# A nanobody against an Allopontixanthobacter DNA repair protein, swap by swap

A tyrosine on a loop of the target, a DNA repair protein from Allopontixanthobacter, meets all three CDRs of the starting nanobody. Beside it lie a histidine and a helix bearing phenylalanines and an arginine. Every structure and binding effect here is computed, and none is measured in the lab.

The target, possibly one domain of the full protein: MPLADPRFLTFVRSHFENAREERLHVTYLDSAGHYLADETLATGLTHCAATRARTLFAKAMAADAKGFILAHNHPSGICRPSEDDIRSTDRVRHLAAALDIPLIDHLIVTTAHIYSMQSGRLL

The starting nanobody: QVQLVESGGGLVQAGGSLRLSCAASGFTDFTLTEAWYRQAPGKEREWVAAISLILGTIKYADSVKGRFTISRDNAKNTVYLQMNSLKPEDTAVYYCYVRTRREYWGQGTQVTVSA

Structure prediction before any mutation:
């Protein structure tokens, strides 16, 4: 079951401990699915979406990533994607495909649950 | 204190089998990848087999597909490499590798395959 390993989910949750605002986080992988690096891309959404995408892919290229996983939290506790989450994820997915660095999944994290946008299910 | 302890190496005739073990302990960060690498004399260290805990996938280098099997025992926190149909070109020092945000390597175990 991809992305369901408890150790990976604990790693994902660790990026949002005590977060009171939205954070966007990325994990970069090589072609074999091995961990390369992870970064917090945005906190408090002070940057426009284009700037976040530029940073995302610049870091992907610097790490020689062959794929990546996005995660962000909803401080509200609502563990499902907003319409903006869906649109921005679709934009990133298309850019990623064009660069041959695919988006593997986008995870939405709350205290109680983690939602996978790729599968459309809670993990 | 992080420890990776390999065992199971040795001398074996071509066509034989060996099972390598890597017992892991002392990790305070999250394990993301578990793998085996090998380094033959005069060559660069190369990847052999891996379990991605992120993707939940197992992958092998083309040179070992169908002959080697990586597995893990969660209760023992131990990773295994079952090596069957061994060839002289499999002769190398085999290294256990664990990736968290940091890289951890075992000390290596020698595998020697005689003709």
């Amino acid at each position: 079951m991809p992305l369901a390993d408890p150790r990976f989910l604990t790693f994902v949750r660790s990026h949002f401990e005590n977060a009171r605002e939205e954070r966007l986080h990325v994990t970069y992988l090589d072609s074999a699915g091995h961990y390369l690096a992870d970064e917090t891309l945005a906190t408090g959404l002070t940057h426009c979406a284009a700037t976040r995408a530029r940073t995302l892919f610049a870091k992907a290229m610097a790490a020689d990533a062959k794929g990546f996983i996005l995660a962000h939290n909803h401080p509200s506790g609502i563990c499902r994607p907003s319409e903006d989450d869906i649109r921005s994820t679709d934009r990133v997915r298309h850019l990623a495909a064009a660069l041959d660095i695919p988006l593997i999944d986008h995870l939405i994290v709350t205290t109680a649950h983690i939602y996978s946008m790729q599968s459309g299910r809670l993990l | 204190q992080v420890q990776l302890v390999e065992s199971g190496g040795g001398l074996v005739q071509a066509g034989g089998s060996l099972r390598l073990s890597c017992a892991a302990s002392g990790f305070t960060d999250f394990t993301l990848t578990e793998a085996w690498y090998r380094q033959a004399p005069g060559k660069e260290r190369e990847w052999v087999a891996a379990i991605s805990l992120i993707l939940g996938t197992i992958k092998y280098a083309d040179s070992v597909k169908g002959r080697f099997t990586i597995s893990r025992d969660n209760a023992k926190n131990t990773v295994y490499l079952q090596m069957n149909s061994l060839k002289p070109e499999d002769t190398a020092v085999y290294y256990c590798y664990v990736r968290t945000r940091r890289e951890y390597w075992g000390q290596g175990t020698q595998v020697t395959v005689s003709a």

Numbering runs sequentially along each chain, with no antibody scheme, which makes that tyrosine Y35 and its histidine neighbour H34. Each step makes one swap in the nanobody and is compared with the best design so far.

## CDR3 and the target loop around H34

The first step is R101K in CDR3. The arginine rests against target F11, hydrogen-bonds to H15 and forms a salt bridge with D38. The variant is predicted to bind about as well, so R101 stays. Lysine keeps the F11 contact and the salt bridge but drops the bond to H15, which suggests that the charge matters more than that bond.

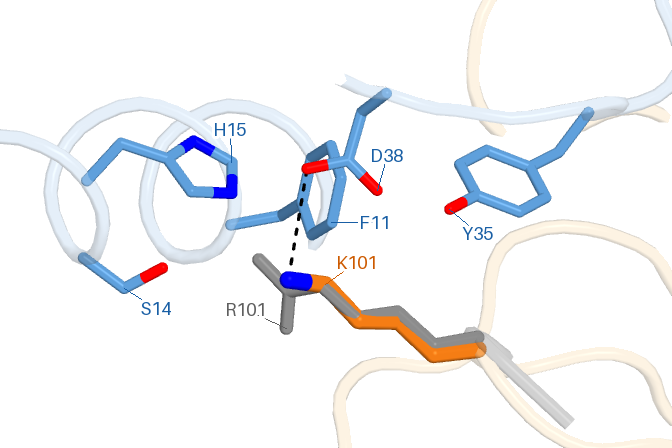
R101K near target F11, H15 and D38, with the old side chain in gray, the new one in orange and target residues in blue. These views use one predicted model apiece and draw its polar contacts as dashes; a bond that most other predictions lack is treated as absent in the text.

Next door, T100E replaces a threonine that only grazes target Y35. Predicted binding is worse, and the swap is dropped. No reliable bound arrangement emerges, and the threonine's slight contact does not explain the loss.

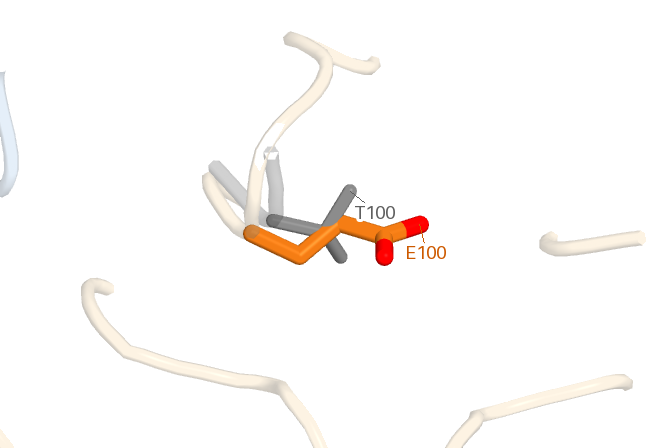
T100E, with no target residue close enough to be drawn.

In CDR2, S52N changes a serine that hydrogen-bonds to the backbone of target G33. This design is predicted to bind worse, and its placement on the target is uncertain. Asparagine can form hydrogen bonds too, but it may be too long for a spot so close to the target's main chain.

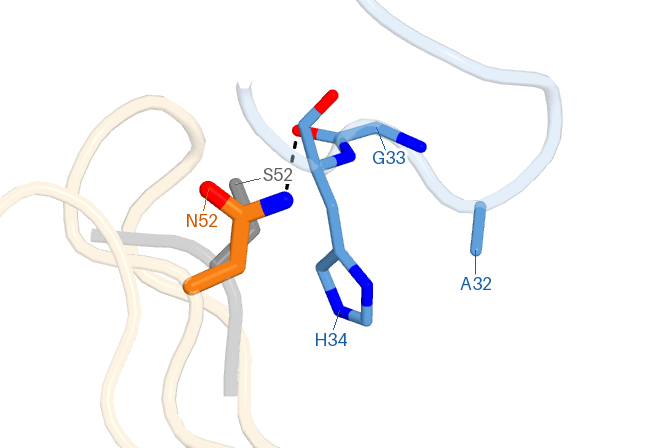
S52N beside target A32, G33 and H34.

T33S removes a methyl group from a CDR1 threonine that lies against target H34 and hydrogen-bonds to the Y35 backbone. The prediction is essentially unchanged, and T33 is retained. Serine still touches H34 and now bonds to it in place of Y35, so one polar contact may be compensating for the other.

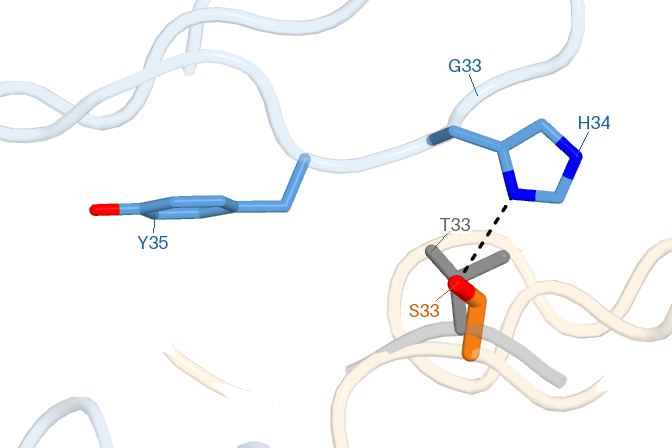
T33S with target G33, H34 and Y35.

Back in CDR3, R101L puts a neutral side chain where arginine meets target F11, H15 and D38. The result is predicted to bind far worse, with no dependable model of the complex. Since lysine is tolerated here, the likeliest cause is the loss of a long, positively charged side chain that can reach D38.

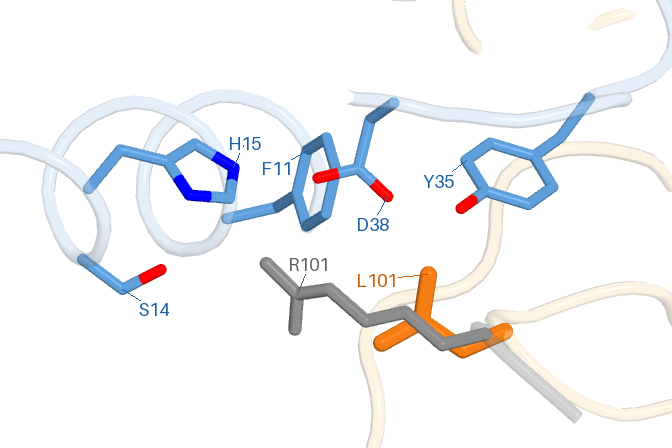
R101L facing target F11, H15 and D38.

## Around target Y35 and H34

R99K alters a CDR3 arginine that lies along target Y35 and hydrogen-bonds to the backbone of L36. Although the charge is conserved, the lysine version is predicted to bind worse. Its contacts cannot be assigned with confidence. Arginine's flat guanidinium group can cover an aromatic ring while donating hydrogen bonds, and this position may need that shape.

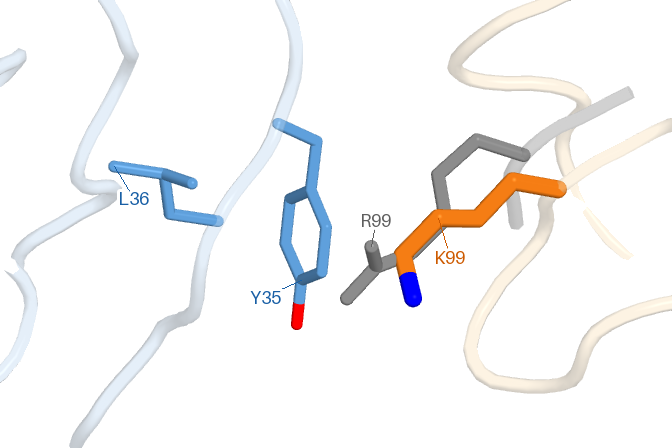
R99K next to target Y35 and L36.

The CDR2 swap I54N acts on an isoleucine nestled against target F8, L29 and Y35, whose backbone also hydrogen-bonds to that of target L3. Predicted binding gets worse, and the nanobody has no clear placement. An amide may be awkward to accommodate among these largely nonpolar side chains, though that need not hold for every polar group.

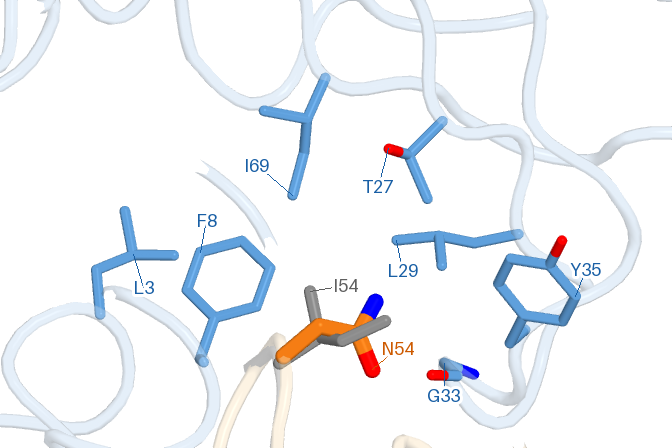
I54N among target L3, F8, L29 and Y35.

L32P replaces the CDR1 leucine that touches target F11 and Y35. With proline, the nanobody is predicted to bind worse, and no trustworthy structure results. Proline has less reach and restricts the backbone, and either property could disturb the fit against the aromatic rings.

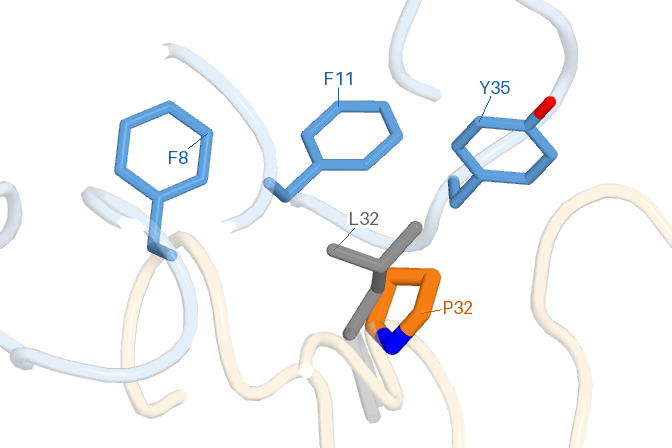
L32P near target F8, F11 and Y35.

A50S adds a hydroxyl to the CDR2 alanine that sits against target H34. This variant is predicted to bind better and becomes the best design so far. Serine keeps the contact and adds a hydrogen bond to the histidine, a plausible source of the gain at little cost in bulk. Elsewhere, the backbone bond between binder I54 and target L3 disappears, so it seems dispensable.

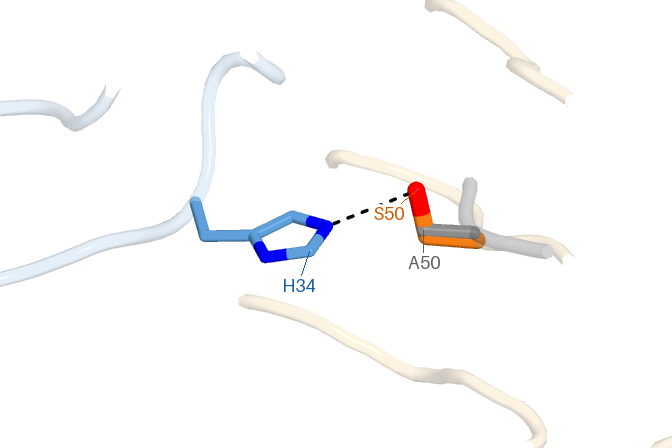
A50S beside target H34.

With S50 carried forward, I54W puts a large aromatic ring where isoleucine contacts target F8, L29 and Y35. The design is predicted to bind far worse. Its bound geometry is unresolved, but the simplest inference is that tryptophan overfills the available space.

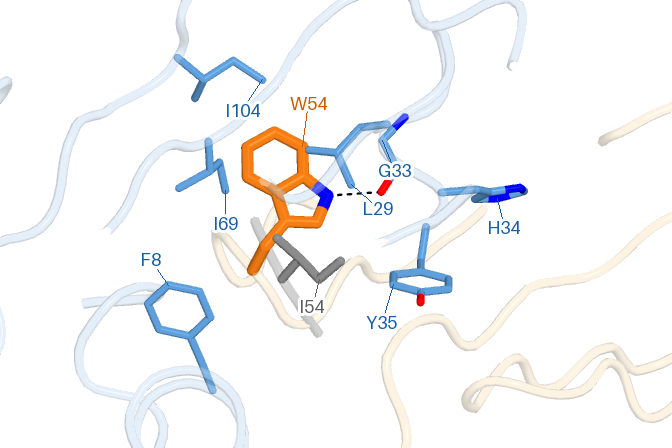
I54W surrounded by target F8, L29, Y35, I69 and I104.

L32V shortens the leucine lying against target F11 and Y35 while keeping it hydrophobic. Predicted binding is far worse, and the complex cannot be modelled convincingly. Taken with the proline result, this suggests that a nonpolar side chain alone is insufficient, and that leucine's length and shape are needed to reach the rings.

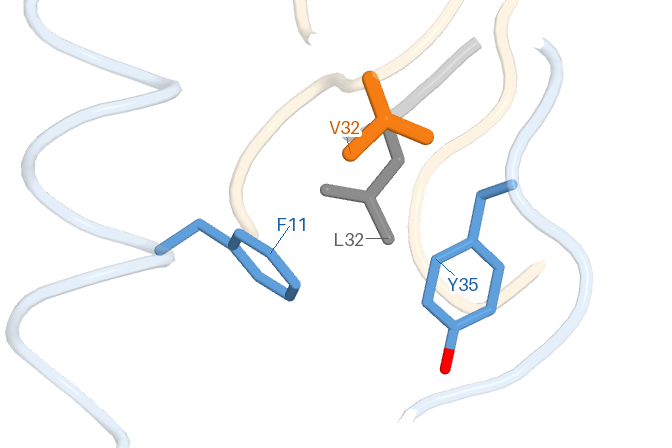
L32V with target F11 and Y35.

I54S exchanges the isoleucine touching target F8, L29 and Y35 for a small polar residue. It is predicted to bind about the same, so I54 remains. Serine still meets F8 and L29 but no longer Y35. A large hydrophobe is therefore apparently optional here. The contacts do not show why serine is tolerated when asparagine is not, and asparagine was tested before A50S was in place.

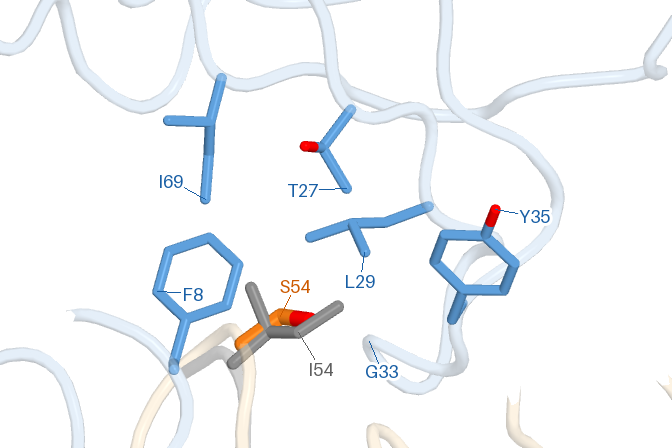
I54S near target F8, L29 and Y35.

S50W replaces the serine that touches and hydrogen-bonds to target H34. The tryptophan design is predicted to bind worse, and S50 is kept. The ring still contacts H34, but without the hydrogen bond. Binder T33 also loses its bond to the target Y35 backbone, while binder I54 regains its backbone bond to target L3. The extra bulk probably shifts how the nanobody sits on the loop.

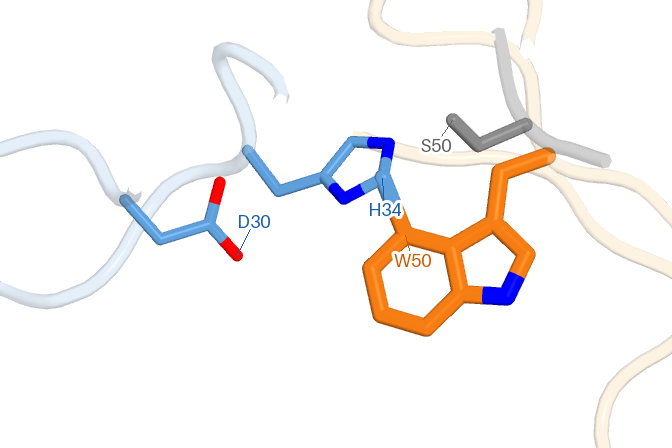
S50W with target D30 and H34.

## CDR2, the target's N-terminal region and the loop's edge

L53V trims a CDR2 leucine whose only partner is target R7. The variant is predicted to bind far better and takes over as the best design so far. Valine fits against target D5, R7 and F8, and binder E34 in CDR1 gains a salt bridge with R7. The shorter side chain may let this end of the helix settle closer and leave the arginine free to pair with the glutamate. If so, part of the benefit comes through a residue that has not itself changed.

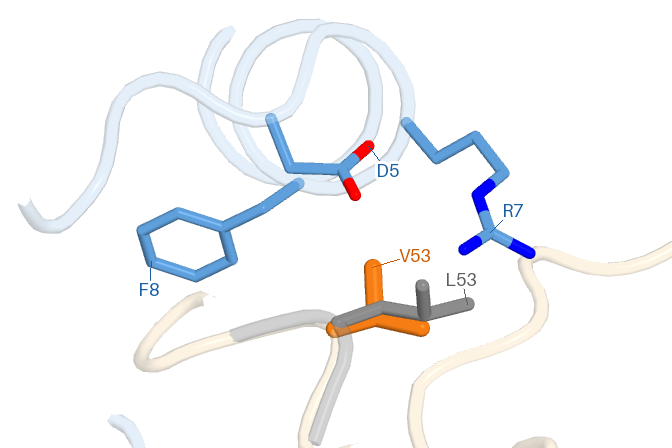
L53V against target D5, R7 and F8.

On the A50S/L53V design, K59R changes a lysine that leans on target A32. Predicted binding hardly moves, and K59 stays. Arginine keeps the A32 contact and adds a hydrogen bond to the backbone of target S31. A new bond need not bring a net gain, perhaps because the groups involved must give up bonds to water to form it.

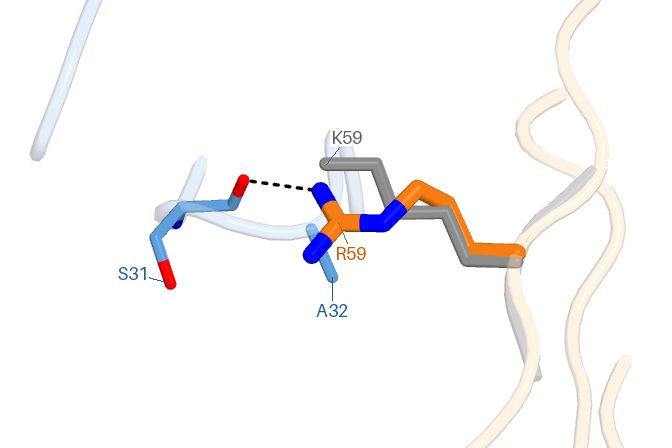
K59R beside target S31 and A32.

I51Y changes a CDR2 isoleucine that has no consistent contact with the target. With tyrosine, the nanobody is predicted to bind better, and the swap is carried forward. Y51 hydrogen-bonds to target D5. Its long, rigid side chain probably delivers a donor to a carboxylate that isoleucine could neither reach nor bond with.

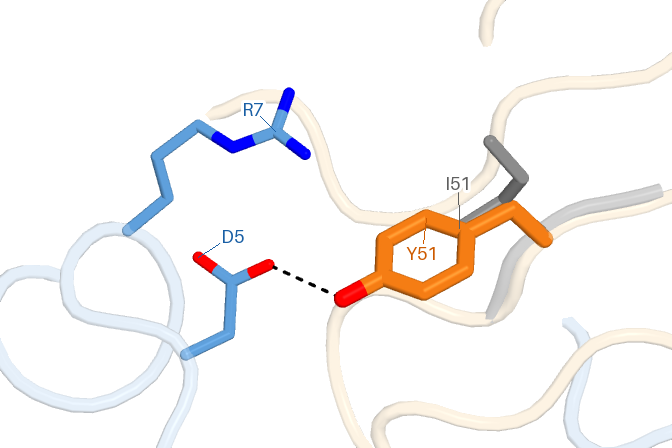
I51Y near target D5 and R7.

## Target G33, D5 and the Y35 backbone

S52D places a carboxylate where serine now both rests on target G33 and hydrogen-bonds to its backbone. This design is predicted to bind far worse. Aspartate merely brushes G33, H34 and Y35, and the disturbance spreads: binder T33 loses its bond to the target Y35 backbone, binder L55 leaves target I104, and binder K59 moves its bond from the backbone of target S31 to that of A32. Asparagine and aspartate are similar in size and both fare poorly, which points to a tight space, with the negative charge possibly adding a penalty.

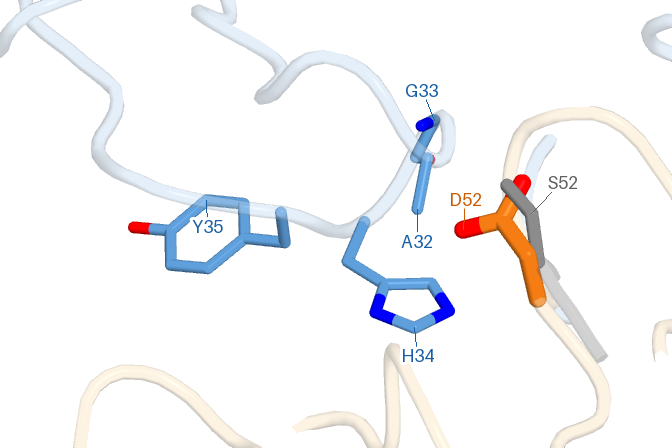
S52D alongside target A32, G33, H34 and Y35.

Y51E replaces the tyrosine that hydrogen-bonds to target D5. The glutamate version is predicted to bind worse, so Y51 stays. The bond gives way to a negative charge close to the aspartate, making repulsion a likely contributor. Binder R99 also loses a hydrogen bond to the target Y35 backbone that it makes in the best design so far.

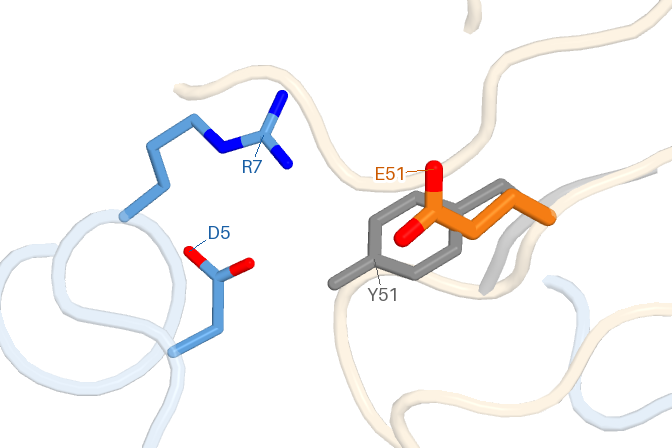
Y51E with target D5 and R7.

T33I keeps a branched side chain but removes the hydroxyl from the threonine that contacts target H34 and bonds to the Y35 backbone. Predicted binding is worse. Isoleucine touches H34 and Y35 without hydrogen-bonding to either, and binder K59 and R99 lose their bonds to the backbones of target S31 and Y35, respectively. Serine also gives up the Y35 bond, yet finds another partner and is tolerated, so a small hydroxyl-bearing residue seems to be what suits this position.

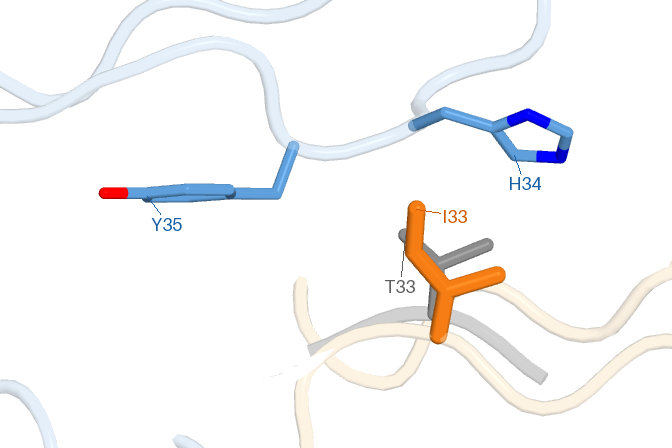
T33I against target H34 and Y35.

## What this target wants from a binder

The best design overall is A50S/I51Y/L53V, with all its swaps in CDR2. It is predicted to bind far better than the starting nanobody, and its interface is modelled with confidence.

Its sequence: QVQLVESGGGLVQAGGSLRLSCAASGFTDFTLTEAWYRQAPGKEREWVASYSVILGTIKYADSVKGRFTISRDNAKNTVYLQMNSLKPEDTAVYYCYVRTRREYWGQGTQVTVSA

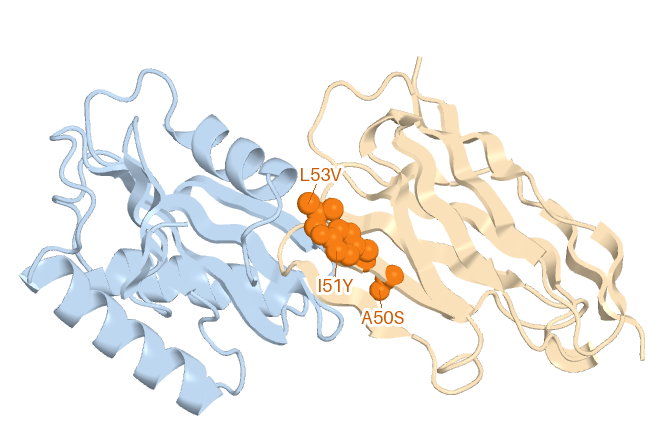
The whole final complex, with the target in pale blue, the nanobody in pale orange and the side chains changed by A50S/I51Y/L53V as orange spheres.

Along the target loop from G33 to Y35, the predictions favor small hydroxyl-bearing side chains: serine at binder positions 50 and 52, and threonine or serine at 33. Near the target's N-terminus, they favor a compact valine at 53, binder E34 paired with target R7, and a tyrosine at 51 reaching target D5.

On the aromatic surface formed by target F8, F11 and Y35, shape appears to count as much as hydrophobicity. Binder position 32 does best with leucine, while 54 accepts isoleucine or serine. Binder F30 and L55 also lie against the target, but their importance is untested. In CDR3, the predictions favor arginine at 99 against target Y35 and the neighbouring backbone, and either arginine or lysine at 101 opposite target D38. Both of those also serve at position 59 in CDR2.

The predictions argue against tryptophan at binder positions 50 or 54, asparagine at 52 or 54, and acidic residues at 51, 52 or 100. They also disfavor valine or proline at 32, lysine at 99, and purely hydrophobic replacements for the hydroxyl at 33 or the positive charge at 101.